# Substitutions in a minibinder against a protein-glutamate methylesterase

The target, a protein-glutamate methylesterase from Eubacteriales (possibly a single domain): MFKMGRVLNNGTEVLAGTNFSKYEEELKYIVVIGTSTGGPKALKEVISSIPPDVKAAFLVVQHMPPGFTKSLAERLDYISKVRVKEAEDNEVIKNAHVYIAPGDFHLMVNKNADNVLRLKLSKDPPVNGHRPSVDVLMKSVSETKHKNVVGVVMTGMGRDGSEGVKMLKELNKAHIIAQDEKSSIVFGMPKEAILKGVVDVVASLNEIADEIMKIVGVHE

The starting minibinder, 65 residues long: MKPFSKREKRYIERFAEVVKKYGLDPLTIDTVENSENEMDMIRIIEYYLFEGDVDLEGLLWILSN

The predicted pose of the binder on its target:
């Protein structure tokens, strides 16, 4: 299956790697999404609704064993208008891409000396039993000081993501969305995020993509 | 091979019923049985239900007491 809008971003600009970053469209928003139990179906709903020309990158933690995160990314890519892939170490973060954290790695974001945002994979110990951890990803994004951030916490057991969204709100003034109880398969992670007092919108699953686009698509 | 807990046995048995009902690949049952722990078992089951386009009711039924 061939997705028309992705060929120009993929093939010809590889040779101009560092110069490429200077002359390509600037990364505008980083959207960070955390999910666990119920997450694959929830991600299908949200990600399939993302328009192909979005000026945002989506960084996703789904608690899942290694190997299955690659399969999940491939399945989501097939149904999406944007590129969905399992994250790779040191790759440049691009608009209109969804990056799925690989099972058994932490996914993080670095900003290097040239101010280019890159993904980083880490084998640092699990956090509260999770690797990848939503909190680890969100804290790394927060530490880049990037200004255009949306945090999203959806269905899942436990409280992963609750500390991360607090940091994103406090340090990046991020817009924070939590999935509501009615649409959550497990209303654990979104409940804990709401209890931190930093959630701006509590939304049903079928509204989350629109809530994201209200922020990302406003004032280009 | 570790003996399965009562809950793990129930999850495997119910997943096998869903595999048969929806025509999923029977080899997925072997993968579920090789899970390192109950939580990974649940996550692997969920992935295969998602891959097979089996609805939320299937997962909730498998996990129910």
């Amino acid at each position: 299956m061939f997705k028309m809008g992705r060929v120009l971003n993929n093939g010809t600009e590889v040779l101009a790697g560092t110069n490429f970053s200077k002359y390509e469209e600037e990364l505008k928003y980083i959207v960070v999404i955390g999910t666990s139990t119920g997450g694959p179906k929830a991600l299908k709903e949200v990600i399939s609704s993302i328009p192909p020309d979005v000026k945002a990158a989506f960084l996703v933690v789904q608690h899942m064993p290694p190997g299955f995160t690659k399969s999940l990314a491939e399945r989501l890519d097939y149904i999406s208008k944007v590129r969905v892939k399992e994250a790779e170490d040191n790759e440049v973060i691009k608009n209109a891409h969804v990056y799925i954290a690989p099972g058994d790695f932490h996914l993080m974001v670095n900003k290097n000396a040239d101010n280019v945002l890159r993904l980083k994979l880490s084998k640092d110990p699990p956090v509260n039993g999770h690797r990848p951890s939503v909190d680890v990803l969100m804290k790394s994004v927060s530490e880049t000081k990037h200004k255009n951030v949306v945090g999203v916490v959806m269905t899942g057991m436990g409280r992963d993501g609750s500390e991360g969204v607090k940091m994103l709100k406090e340090l990046n003034k991020a817009h924070i969305i939590a999935q509501d109880e009615k649409s959550s398969i497990v209303f654990g992670m979104p409940k804990e995020a709401i209890l931190k007092g930093v959630v701006d919108v509590v939304a049903s699953l079928n509204e989350i993509a629109d809530e994201i686009m209200k922020i990302v698509g406003v004032h280009e | 091979m570790k003996p399965f807990s009562k809950r793990e046995k129930r999850y495997i048995e119910r997943f096998a019923e869903v595999v048969k009902k929806y025509g999923l690949d029977p080899l997925t049952i072997d993968t579920v049985e090789n899970s390192e722990n109950e939580m990974d078992m649940i996550r692997i089951i969920e992935y295969y239900l998602f891959e097979g386009d089996v609805d939320l009711e299937g997962l909730l039924w498998i996990l129910s007491n």

The site combined helices and loops of the target. The helices offered a nonpolar surface of P40, F68 and L72, together with the basic residues K41, K44 and R75. The loops supplied S36–G38, H63–P65, M157 and I185. The binder met this surface mainly through helix 3, aided by the following loop and helix 4.

All structures and binding effects described here were computed and would need confirmation by experiment. Each variant was built on and compared with the best design so far, called the template.

## R43A

Binder R43, in helix 3, lay against target H63 and P65. Replacing it with alanine was predicted to make the design bind far worse. No reliable pose emerged, so new contacts could not be read. Losing the long side chain may have removed support that the starting sequence could not spare.

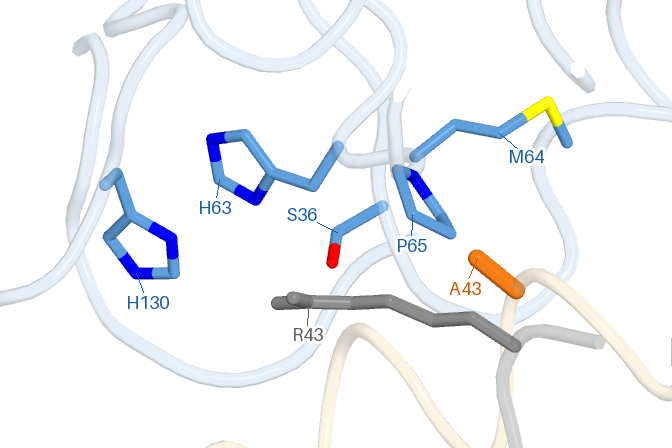
R43A beside target H63, M64 and P65, with the old side chain gray, the new one orange and target residues blue. The close-ups each come from a single predicted structure, whose polar contacts are dashed; the description keeps to bonds found in a majority of the models.

## E46D

Binder E46, also in helix 3, touched target T37, G38 and P40 and hydrogen-bonded to the G38 backbone. On this prediction, E46D would make binding much weaker. The variant could not be placed with confidence. Aspartate keeps the charge but is one methylene shorter, and in this sequence it may have reached the backbone poorly.

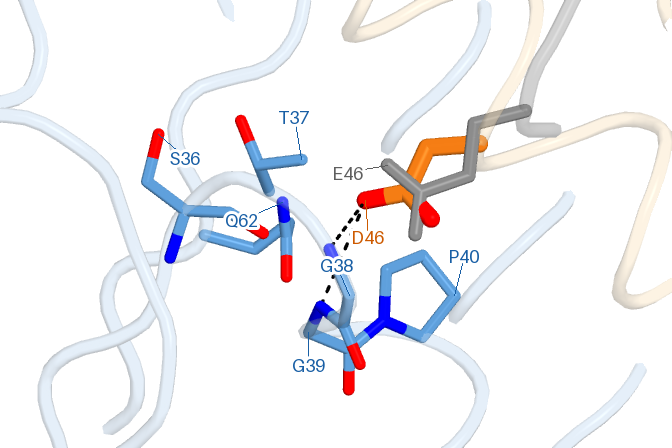
E46D with target S36 through P40 and Q62.

## E46Y

The same glutamate, bonded to target G38, was changed to tyrosine. The computed effect on binding was strongly unfavorable, and the binding mode was uncertain. A bulky, neutral ring would probably be a poor replacement for a carboxylate beside backbone amides.

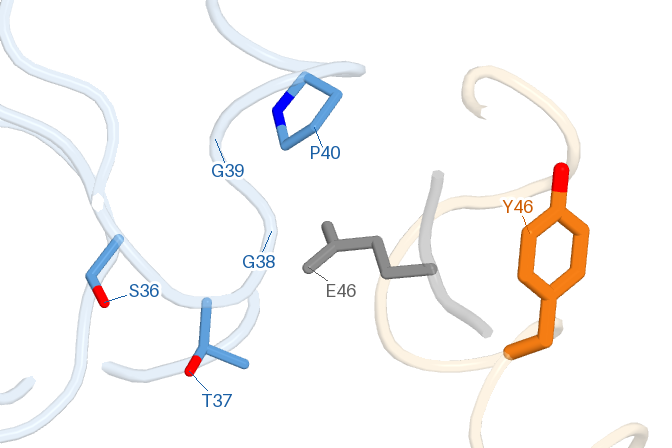
E46Y with target S36 through P40.

## E51D

Binder E51, in helix 3, rested against target R75. Compared with the template, E51D produced far looser predicted binding, with no dependable pose. The shorter acid may have fallen short of the arginine.

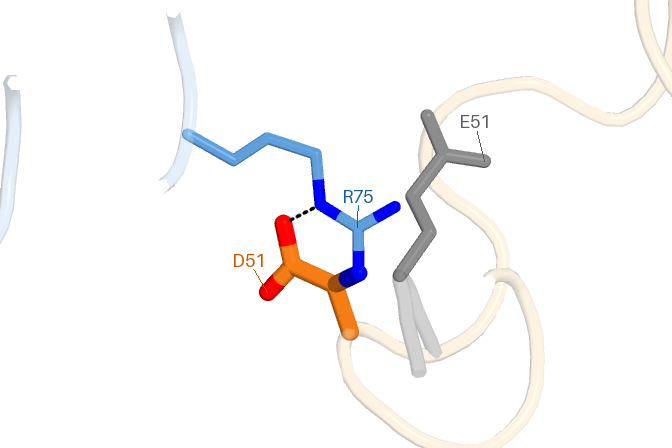
E51D with target R75.

## E46Q

E46Q kept the length of the side chain facing target T37, G38 and P40 but removed its charge. It was predicted to make the design bind far worse, and the arrangement of the complex was unresolved. Because glutamine is so close to glutamate in shape, the result suggested that negative charge mattered here.

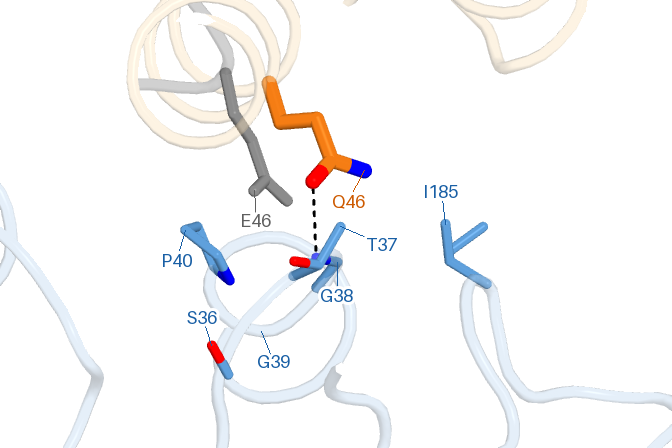
E46Q with target S36 through P40 and I185.

## L56N

Binder L56, in helix 4, leaned on target I185. On this prediction, L56N would make binding stronger, and the variant became the template. N56 still touched I185, while binder E46 lost its packing against target G38 but kept the hydrogen bond. A polar side chain may have suited this position better, although the contacts did not clearly explain the gain.

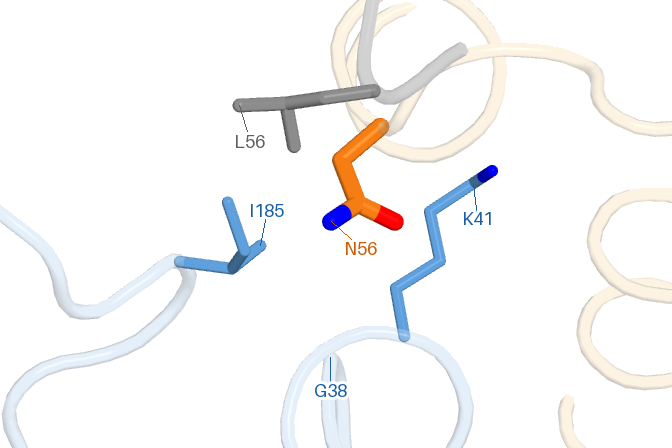
L56N with target G38, K41 and I185.

## E46L/D55E

In the new template, binder E46 touched target T37 and P40 and hydrogen-bonded to the backbones of G38 and G39. Binder D55, in the loop, only grazed target K41. When E46L/D55E was evaluated, the predicted effect was strongly unfavorable, and no trustworthy pose was found. Leucine's side chain cannot accept hydrogen bonds, making it the likelier cause, but neither substitution was tested alone.

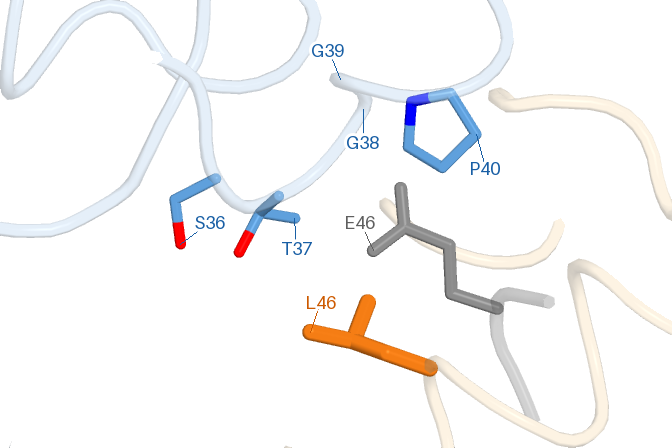
E46L with target S36 through P40.

## L59D

Binder L59, in helix 4, made marginal contact with target T37 and G38. Relative to the template, L59D produced much looser computed binding and no settled placement. Such light contacts hardly explained the loss. An acid near binder E46 may have been repelled, or aspartate may have destabilized the helix.

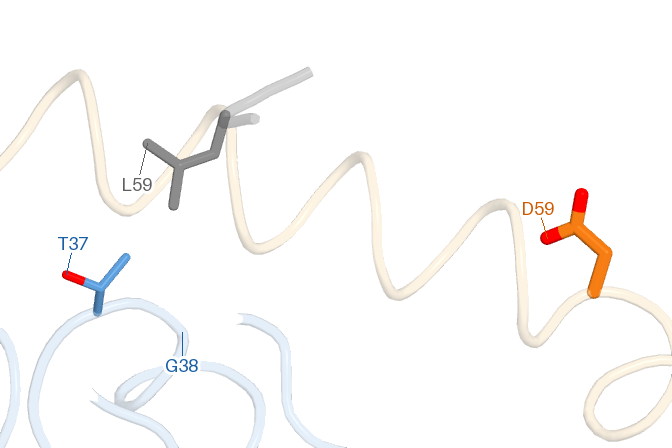
L59D, laid onto the earlier design's pose, with target T37 and G38.

## V54S

Binder V54, in the loop, hydrogen-bonded through its backbone to target K41. V54S was predicted to make the design bind far worse. That bond survived, but binder R43 lost a hydrogen bond to target T37, and binder E51 lost its packing and salt bridge with target R75. Valine may have helped hold the loop and helix 3 in position.

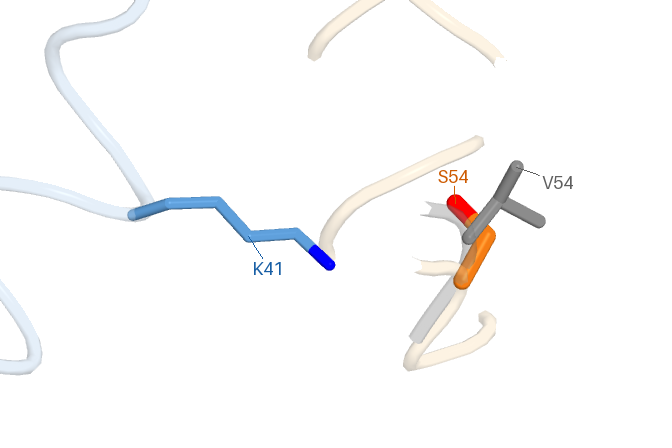
V54S with target K41.

## R43I

In this template, binder R43 hydrogen-bonded to target S36, T37 and the H63 backbone, and lay along H63, M64 and P65. On this prediction, R43I would make binding weaker. Isoleucine touched only M64, and the salt bridges from binder E51 and D53 to target R75 and K44, respectively, disappeared. New contacts, including binder M39 against target M157, apparently did not offset the lost polar interactions.

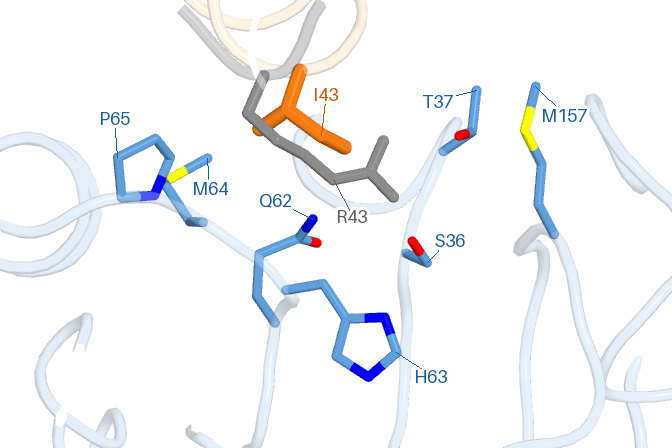
R43I with target S36, T37, Q62 through P65, and M157.

## V54W

V54W placed a large aromatic side chain at the loop position whose backbone bonded to target K41. Its computed effect on binding was unfavorable. The backbone bond remained, so the contacts offered no explanation. Since tryptophan cost less than serine, the loop may have preferred a nonpolar residue, ideally a compact one.

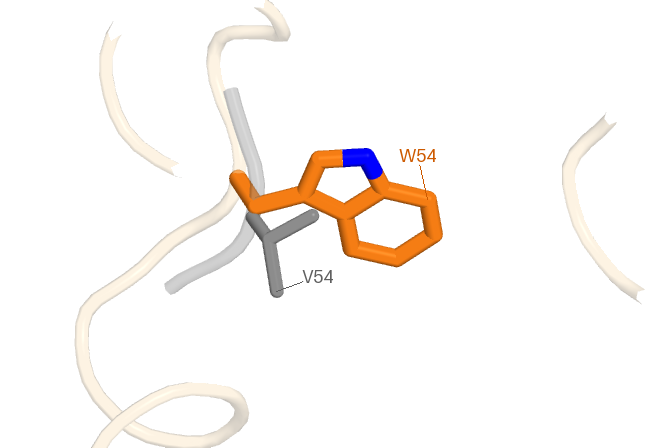
V54W, with no target residue near enough to be drawn.

## Y47R/L60V

Binder Y47, in helix 3, nestled among target M64, F68, S71 and L72, while binder L60, in helix 4, met target I185. Compared with the template, Y47R/L60V produced far looser predicted binding. R47 retained only F68, whereas V60 still reached I185.

Elsewhere, binder R43 exchanged its hydrogen bonds to target S36 and T37 for one to H130, and binder D40 left target P65. Binder I42 and F50 gained contacts with target M157 and F68, respectively. Replacing an aromatic ring with a charge on a largely nonpolar patch was the probable fault, though a contribution from L60V could not be excluded.

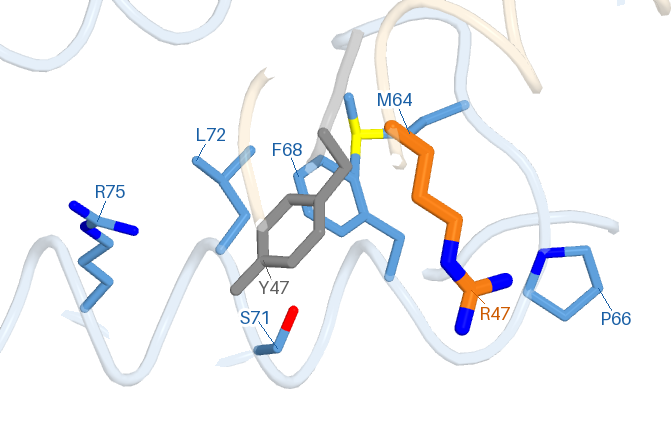
Y47R with target M64, F68, S71 and L72.

## E46Y

Tyrosine again replaced binder E46, this time with N56 present and the glutamate bonded to the backbones of target G38 and G39. The substitution was predicted to make the design bind far worse. Once more no credible pose resulted, suggesting that a ring could not stand in for the acid in either background.

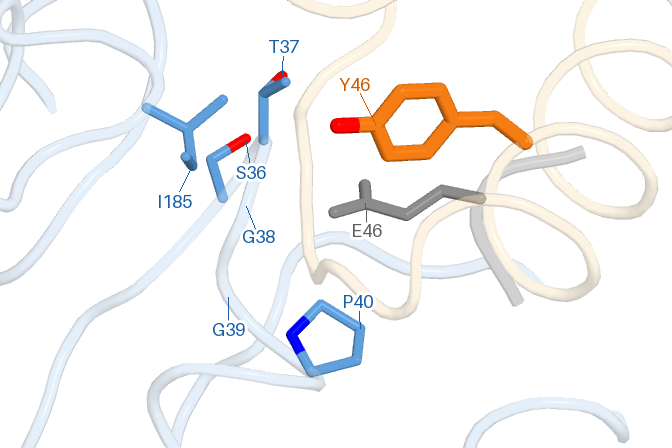
E46Y, laid onto the earlier design's pose, with target S36 through P40 and I185.

## R43A/E46D

This variant shortened two side chains a turn apart in helix 3. Binder R43 had engaged target S36, T37 and H63–P65, and binder E46 had engaged target T37–P40. On this prediction, R43A/E46D would make binding stronger, and both substitutions joined L56N in the template.

A43 only brushed target H63–P65. D46 kept the hydrogen bond to the target G38 backbone and the contact with P40. Binder I42 now met target T37 and M157, and binder L59 reached target I185.

Each substitution alone had ranked far worse in the starting design. Shortening both may have let the binder settle against the target loops, bringing nonpolar neighbors into contact while leaving the acid within reach of the backbone. Neither was tested alone alongside L56N, however, so that background may also have contributed.

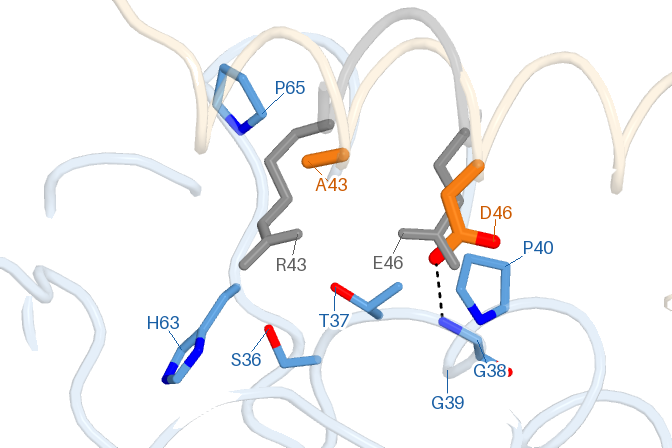
R43A and E46D with target S36 through P40, H63 and P65.

## Y48R/N56F

Binder Y48, in helix 3, lay against target F68, and binder N56 against target I185. When Y48R/N56F was evaluated, the predicted effect was strongly unfavorable, and the template was kept. The pose was too uncertain to interpret. Arginine may have been a poor partner for F68, or phenylalanine too bulky beside I185, but the two effects could not be separated.

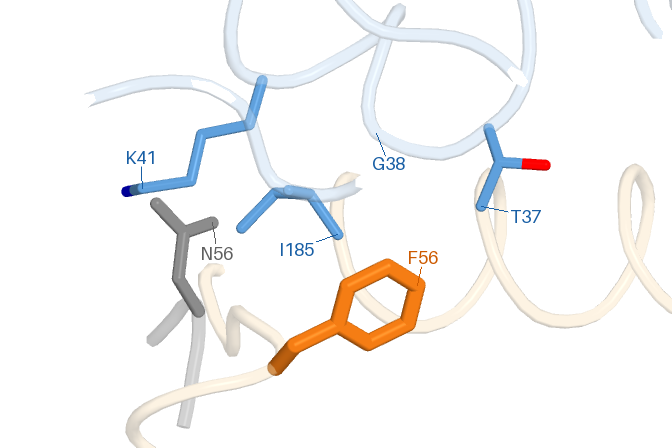
N56F with target T37, G38, K41 and I185.

## The resulting complex

The best design carried R43A/E46D/L56N. It ranked far above the start in predicted binding, and its interface was modelled with confidence.

Its sequence: MKPFSKREKRYIERFAEVVKKYGLDPLTIDTVENSENEMDMIAIIDYYLFEGDVDNEGLLWILSN

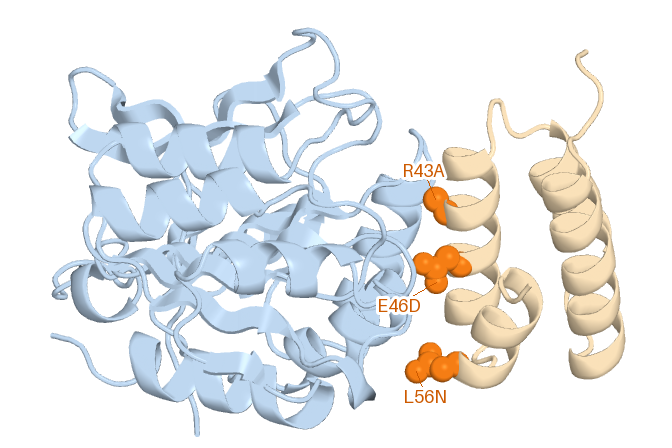
The whole final complex, with the target pale blue, the binder pale orange and the side chains that differ from the start as orange spheres.

## What the target wants from a binder

The predictions favored an aromatic face on helix 3. Binder Y47 covered target M64, F68, S71 and L72, and binder I44 and Y48 added contacts with F68. Binder F50 lay among target P40, K41, K44, L72, R75 and L76. Around this face, binder I42 met target T37 and M157, binder L59 and L60 met target I185, and binder D53 formed a salt bridge with target K44. The roles of I42, I44, F50 and D53 rested on modelled contacts alone, since none was varied.

At binder position 46, the predictions favored an acid able to hydrogen-bond to the target G38 backbone. Aspartate there and alanine at 43 were favored only when introduced together, with asparagine already at 56. Valine was preferred at 54, and glutamate over aspartate at 51, although E51 was not among the final design's contacts.

The predictions disfavored neutral residues at binder position 46, isoleucine at 43, aspartate at 59, serine or tryptophan at 54, and both double variants that replaced a tyrosine with arginine. Side-chain length near the target loops was best judged in combination, because substitutions that ranked poorly alone could be favored together in another background.